Mutational analysis of a nanobody against an Aerococcus TnpB family protein

The starting design is a 123-residue nanobody (VHH) whose CDR1 and CDR2 rest against a helical stretch and neighboring loops of an RNA-guided endonuclease TnpB family protein from Aerococcus. All structures and outcomes here are computed, and none is measured in the laboratory.

Target sequence: QHIDYLQQFSQNAYKFGQAELLCRKGKWFLHVSASKEIDSPDETNIQRIVGIDRGLRQILTIADDTAHTTFYSDKSLMKKRRRFKKLRQSLQAKNTKSSRRRLKTIERRENRWMNDVNHQLSKTLVDRYGANTLFVVEDLTNVTFNTTHHRKQDARYEHHSWRFFDFEEKLMYKALESGSQVLKVSAQFTSQRCPKCESIDRANRQQDKHLFTCQNCGYQSNDDRVAAINIQELGHRYLSSEKNPRFEKVVPIQNY

Starting design: QVQLVETGGGLVQPGGSLRLSCTASGFLLRLFLMNWVRQAPGKGLEWLSRIRHTFDNIKYADSVKGRFTISRDNAKNTLYLQMNSLQPDDTAVYFCARSPSSTSIENGGNYSWGQGTQVTVSS

Here is the predicted structure of the unmutated complex.
């Protein structure tokens, strides 16, 4: 009798997340608790969730409740970064005592400039959304930037990771001062998951075209925008008591 | 502190319509995955519909598809279920429920429920 209800319920209940879903005798059970008192693990009064994608080509892409707030890469910022890079390369080619001293000065100037950019971006976000906001970013400490490349790749990886962690630190600091929070979530599948039908497929993303096209349902959008939406979704799951929200490929539950 | 209060139930004749309301307090309804569920006399829980925040992804059980419509008003922090073409076997206590929103066989997470509202369909 109880099992019959669970079989009917599970056929219609894939979206319940199965936090307490159990498998016995080859059947699935959904344990549901009901309470009128506080049974939420909500330790905060969060009023909005903001997903933030940090891109290598784009500075930030934002997903919020409007679903239309997006920061594109600032071409002037990327142009200035390329100028610093060319200047460093020119000074390295000269390889004199004077050029090596100048190189250190240029590196300090570039780092100060990037620090200022991260201050401005983090301040802009915190000022825009105010208090009671959950900002969600990917945890990039475990993300591979392909560490098997040559030393040039190592320097490039260190530079990109410094930029991302510096921004994250400033965002956390400013958010805390404003009565908001920053959540770090798994980066797994955030660029591959369709936010409309939830299908996860590597073929969904065409990175060279900046395009996301879901192979299952045909949903199409900018790939960085999709990542930001998926990061935001993990914030929603966290607020709904999922302790370590992440996307997983699962075999669909077979209905009887 | 977290509370869900269902209203709008009642007695209706077959073929009639009702709109159920679920007012949430202690949390913002628009931030969570919300559901309608019913329990007919002597039966278990039957999931009816859900609405997600991050995308217009509304789903219905086959038993109510085309007859029931889920919606919400974020300004009033209220979830709705419009029920049309009601049949005697729609007689049940109807609950709104806040999902824990899990995609895996993870521990933790509890649904939050209201007291329910009785819907009776009889001539």
């Amino acid at each position: 009798q109880h099992i019959d209800y669970l079989q009917q319920f599970s056929q219609n209940a894939y979206k319940f997340g199965q936090a307490e879903l159990l498998c016995r005798k080859g059947k699935w059970f959904l344990h549901v608790s009901a309470s009128k008192e506080i049974d939420s693990p909500d330790e905060t009064n969060i009023q909005r969730i903001v997903g933030i994608d940090r891109g290598l080509r784009q500075i930030l892409t934002i997903a919020d409740d409007t679903a239309h707030t997006t920061f594109y890469s600032d071409k002037s910022l990327m142009k200035k970064r390329r100028r610093f890079k060319k200047l460093r390369q020119s000074l390295q080619a000269k390889n004199t005592k004077s050029s090596r001293r100048r190189l250190k000065t240029i590196e300090r100037r570039e780092n100060r400039w990037m620090n200022d950019v991260n201050h401005q971006l983090s301040k802009t976000l915190v000022d825009r959304y105010g208090a009671n906001t959950l900002f969600v970013v990917e945890d990039l400490t475990n993300v591979t930037f392909n560490t098997t490349h040559h030393r040039k790749q190592d320097a490039r990886y260190e530079h990109h990771s410094w930029r991302f962690f510096d921004f994250e630190e400033k965002l956390m600091y400013k958010a805390l001062e404003s009565g908001s929070q920053v959540l770090k979530v798994s980066a797994q599948f955030t660029s591959q998951r369709c936010p409309k039908c939830e299908s996860i497929d590597r073929a969904n993303r065409q990175q060279d075209k900046h395009l996301f096209t879901c192979q299952n349902c045909g949903y199409q959008s900018n790939d960085d925008r999709v990542a930001a939406i998926n990061i935001q979704e993990l914030g929603h799951r966290y607020l709904s008591s999922e302790k370590n929200p992440r996307f997983e490929k699962v075999v669909p539950i077979q209905n009887y | 502190q977290v509370q869900l209060v269902e209203t709008g139930g009642g007695l209706v004749q077959p073929g009639g319509s009702l709109r159920l309301s679920c007012t949430a307090s202690g949390f913002l309804l628009r931030l969570f995955l919300m559901n309608w569920v019913r329990q007919a006399p002597g039966k278990g829980l039957e999931w009816l519909s859900r609405i997600r925040h991050t995308f217009d992804n509304i789903k219905y059980a086959d038993s109510v598809k085309g007859r029931f419509t889920i919606s919400r008003d974020n300004a009033k922090n209220t979830l709705y279920l419009q029920m049309n073409s009601l049949q005697p076997d729609d007689t049940a206590v109807y609950f709104c429920a806040r999902s824990p929103s899990s995609t895996s066989i993870e521990n933790g997470g509890n649904y939050s429920w209201g007291q329910g509202t009785q819907v009776t369909v009889s001539s």

Numbering is sequential along each chain, with no antibody scheme applied. In CDR1, L28 lies against target Q47, while R30 hydrogen-bonds to the Q47 backbone and forms a salt bridge with target D65. Binder L31 nestles among target Q47, I49, H236 and L239, its backbone hydrogen-bonded to H236, and binder F32 covers target L239 and S240. In CDR2, R52 pairs with target E198 near the like-charged R193, H53 leans on target H236, F55 meets target P195, K196 and Y219, and N57 hydrogen-bonds to the K196 backbone. In CDR3, E106 lies near another acid, target E248. Each mutant is made from, and compared with, the best design so far, termed the template.

(1) The R52K/T103S mutant's predicted engagement with the target remains about steady. K52 keeps the salt bridge to target E198 and stays near R193, suggesting that either positive side chain serves. Position 103 in CDR3 has no stable contact before or after. The pose shifts, separating binder L31 from target I49 and breaking the hydrogen bond of binder N57. The template is unchanged.

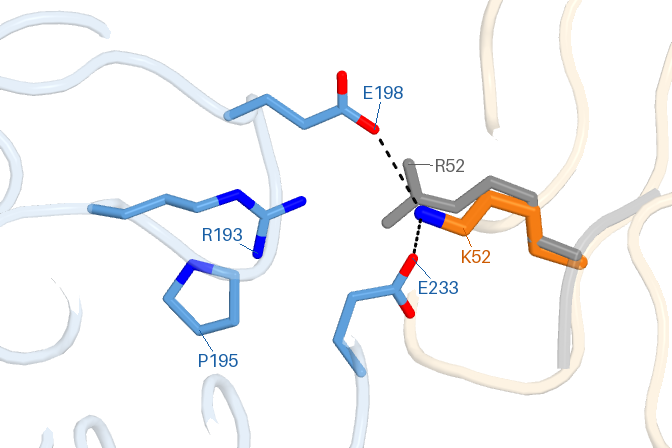
R52K near target R193, P195, E198 and E233, with the old side chain gray, the new one orange and target residues blue. The close-ups each come from a single predicted structure, whose polar contacts are dashed; the text counts only contacts that most of the models share.

(2) With S104D, the binder is predicted to bind more weakly than the template. S104 in CDR3 only grazes target E248, and the mutant cannot be placed reliably. An aspartate may be repelled by that glutamate, which already has binder E106 nearby. Serine is retained.

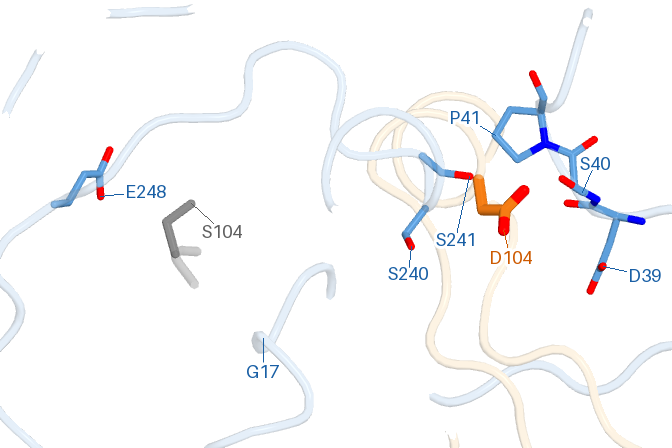
S104D laid onto the template's pose, with target residues including S240, S241 and E248.

(3) Taken as a pair, R30Q/T54R appears binding-neutral in the prediction. Q30 gives up both bonds to target Q47 and D65. In CDR2, T54 only brushes target Q232, E233 and H236, whereas R54 packs against I229 but approaches the like-charged R225. The shifted pose also parts binder L31 from target I49 and binder F55 from target K196. Gains and losses may cancel, although neither mutation is isolated. Neither is kept.

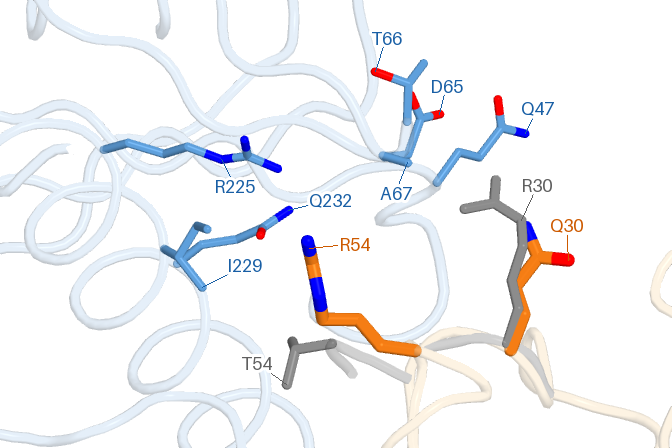
R30Q/T54R with target residues including Q47, D65, R225 and I229.

(4) Applied to the template, R50Y/R98G is predicted to be detrimental to binding. Neither R50 in CDR2 nor R98 in CDR3 holds a steady target contact, and the mutant's pose is uncertain, so contacts do not explain the decline. One or both arginines may support the binder's own loop structure. The pair is discarded.

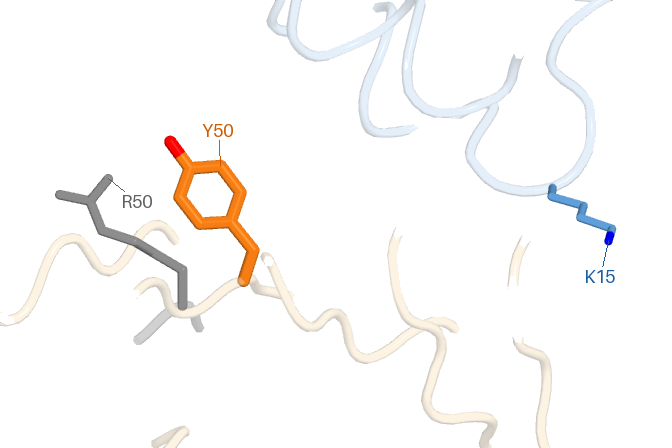
R50Y shown with target K15.

(5) In mutant T54Q, predicted target binding is enhanced. Where threonine only skims the helical stretch, Q54 hydrogen-bonds to target Q232 and the I229 backbone, and packs against E233 and H236. The pose adjusts, costing binder L31 its contact with target I49 and binder F55 its contact with target K196. Glutamine plausibly supplies the reach that threonine lacks, with a neutral amide that avoids the charge arginine brought near target R225. This mutant becomes the template.

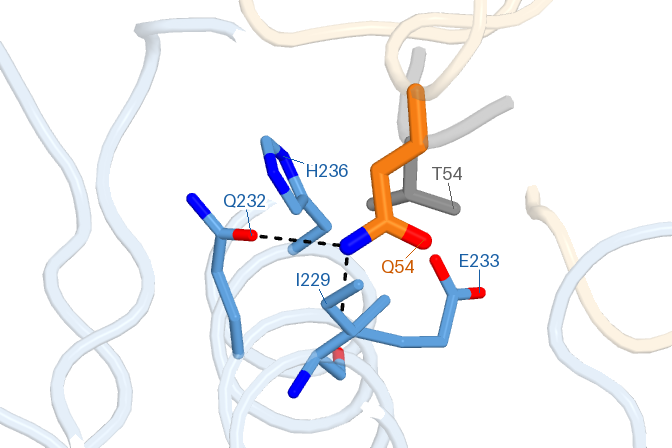
T54Q beside target I229, Q232, E233 and H236.

(6) The R30K/G109T mutant's modelled engagement with the target stays roughly level. K30 reproduces arginine's hydrogen bond to the target Q47 backbone and its salt bridge with D65, as befits a conserved charge. In CDR3, G109 lightly touches target S240, S241 and E242, while T109 has no lasting contact. As the pose moves, binder L31 regains target I49 and binder N110 loses a hydrogen bond to target S241. The T54Q template stands.

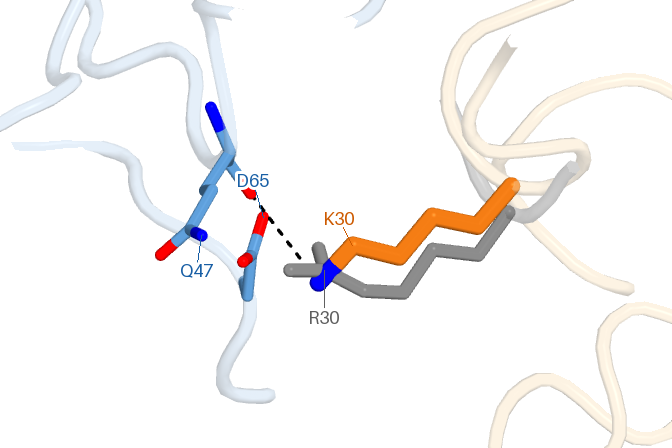
R30K beside target Q47 and D65.

(7) With T103S/S104G, binding is expected to be weaker than the template's. These CDR3 residues make only glancing contacts, with target S10 and E248 respectively, and no dependable pose emerges for the mutant. Because T103S is tolerated alongside R52K, suspicion falls on the glycine, which may loosen the loop, but the pair does not establish this. Both mutations are dropped.

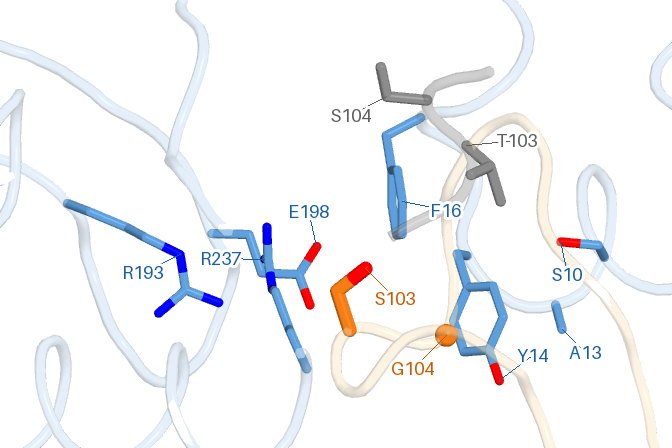
T103S/S104G laid onto the template's pose, with target residues including S10, Y14 and R237.

(8) Taken on its own, P100W appears to disfavor predicted binding. P100 in CDR3 sits at the margin of target S240 and E242, and the tryptophan mutant has no well-defined placement. Proline's ring may hold the loop in a useful shape, or the indole may be too bulky here. Proline stays.

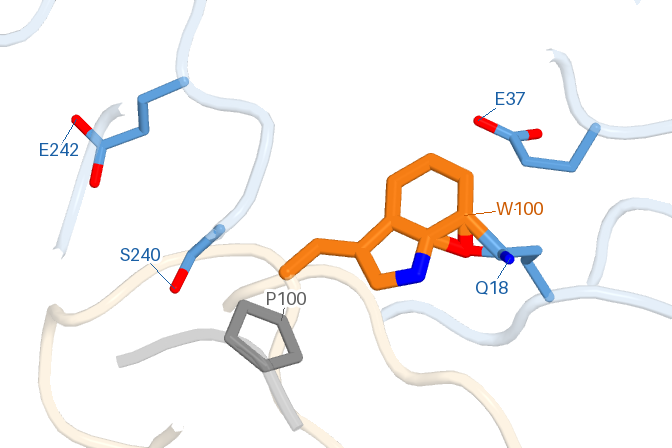
P100W with target Q18, E37, S240 and E242.

(9) Introduced into the template, F32K/A97I is predicted to be strongly detrimental to binding. F32 covers target L239 and S240, whereas A97, at the base of CDR3, has no stable target contact. The mutant's pose is unresolved. Lysine would poorly replace an aromatic ring against leucine, though the larger I97 could also disturb the binder's own packing. The pair is rejected.

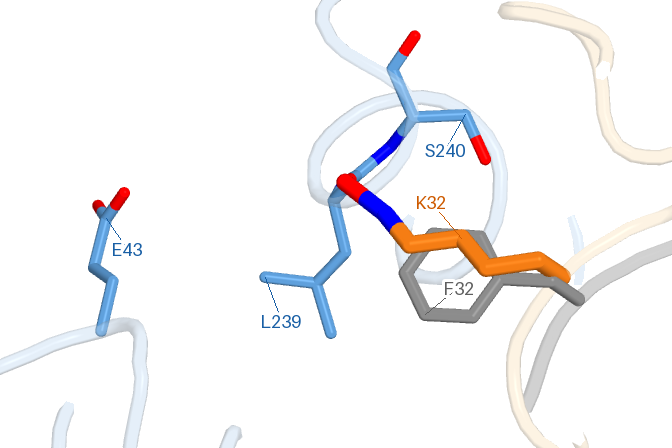
F32K near target E43, L239 and S240.

(10) In mutant R30G, computed target binding is greatly diminished. Glycine removes the side chain that bonds to target Q47 and D65, and no reliable pose results. Those bonds may not be the whole explanation, since R30Q/T54R loses them at no net cost. Either R54 compensates in that mutant, or glycine additionally makes CDR1 too flexible. R30 is retained.

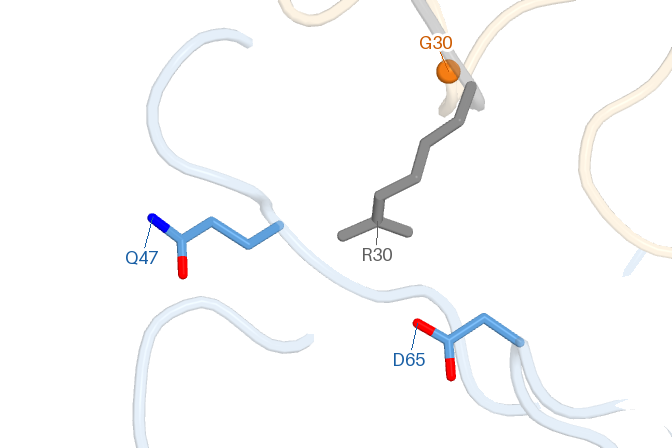
R30G beside target Q47 and D65.

(11) The R52E/Q54W mutant's predicted engagement with the target fades sharply. In the template, R52 pairs with target E198 and Q54 hydrogen-bonds to target I229 and Q232; the mutant cannot be positioned with confidence. E52 would face an acid, despite the nearby target R193, and W54 would trade the amide for a bulky ring. Either could account for the loss, and neither is carried forward.

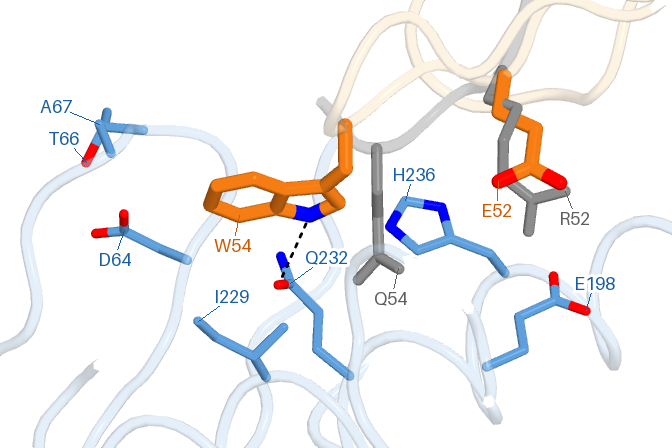
R52E/Q54W with target residues including E198, I229, Q232 and H236.

(12) With H53Y/N57T, the binder is predicted to bind far more strongly than the template. Y53, like the histidine before it, hydrogen-bonds to target E233 and packs against E233 and H236. T57, like the template's asparagine, only grazes target K196. The pose shifts so that binder F55 recovers K196, while binder Q54 leaves target H236. These modest differences do not explain so large a gain. The larger ring may seat CDR2 better, but the two contributions cannot be separated. Both mutations join T54Q in the template.

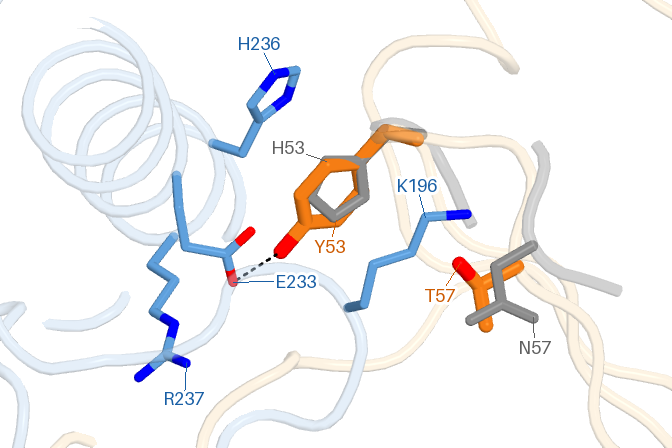
H53Y/N57T with target K196, E233, H236 and R237.

(13) By itself, F32W appears to disfavor modelled binding heavily. W32 still lies against target L239 and S240 and also reaches E43. However, the pose shifts and CDR3 loses contacts: P100 no longer packs against target E242, and the backbone hydrogen bonds from binder S101 to E242 and binder N107 to target K243 disappear. The larger ring seems to gain a local contact at the expense of another loop's fit. F32 is kept.

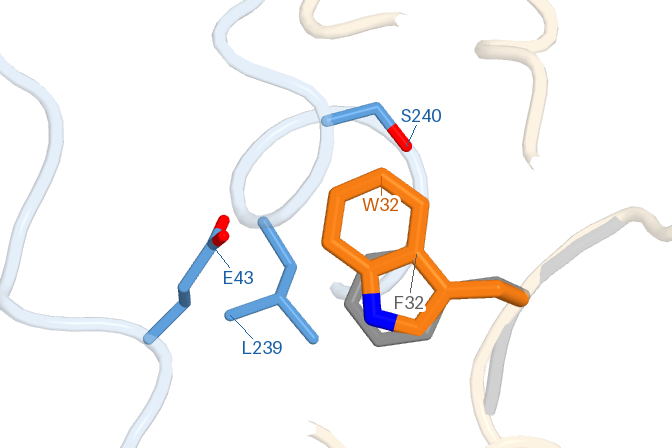
F32W near target E43, L239 and S240, with the template laid onto the mutant's pose.

(14) Applied to this binder, L31D is predicted to be highly detrimental to binding. L31 fits among target Q47, H236 and L239 and hydrogen-bonds to H236 through its backbone, whereas the mutant yields no trustworthy pose. Aspartate probably forfeits the nonpolar packing and pays a penalty for shedding water from its charge. The mutation is not adopted.

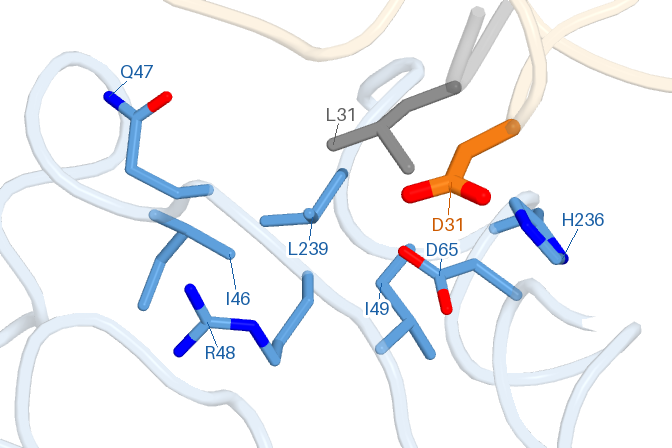
L31D with target residues including Q47, D65, H236 and L239.

The best design overall is H53Y/T54Q/N57T, which has a confidently modelled interface and is predicted to bind far better than the starting design.

Final design: QVQLVETGGGLVQPGGSLRLSCTASGFLLRLFLMNWVRQAPGKGLEWLSRIRYQFDTIKYADSVKGRFTISRDNAKNTLYLQMNSLQPDDTAVYFCARSPSSTSIENGGNYSWGQGTQVTVSS

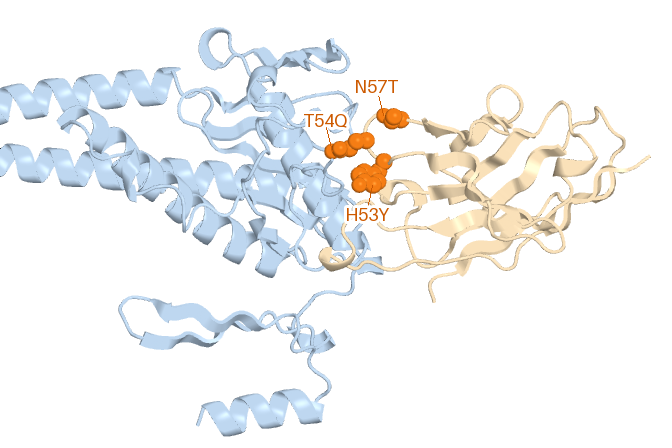
The final complex, with the target pale blue, the binder pale orange and the H53Y/T54Q/N57T side chains as orange spheres.

The predictions favor a binder that engages the target's helical stretch from I229 to S240 together with the surrounding loops. In CDR1, they favor leucine at 31 and phenylalanine at 32 against target L239, with arginine or lysine at 30 facing target D65. In CDR2, they favor glutamine at 54 for hydrogen bonds to the helix, and tyrosine at 53 combined with threonine at 57. A positive side chain suits position 52, where the final arginine pairs with target E198 and E233. Binder F55, never varied, rests on target P195, K196, Y219 and I229.

CDR3 holds target S240 to K243 largely through backbone hydrogen bonds from S101, S102, N107 and N110, so its shape probably matters, and P100 and S104 are best retained. The predictions disfavor aspartate at binder position 31 or 104, glycine at 30, and tryptophan at 32 or 100. They also disfavor R50Y/R98G, T103S/S104G, F32K/A97I and R52E/Q54W, each judged only as a pair.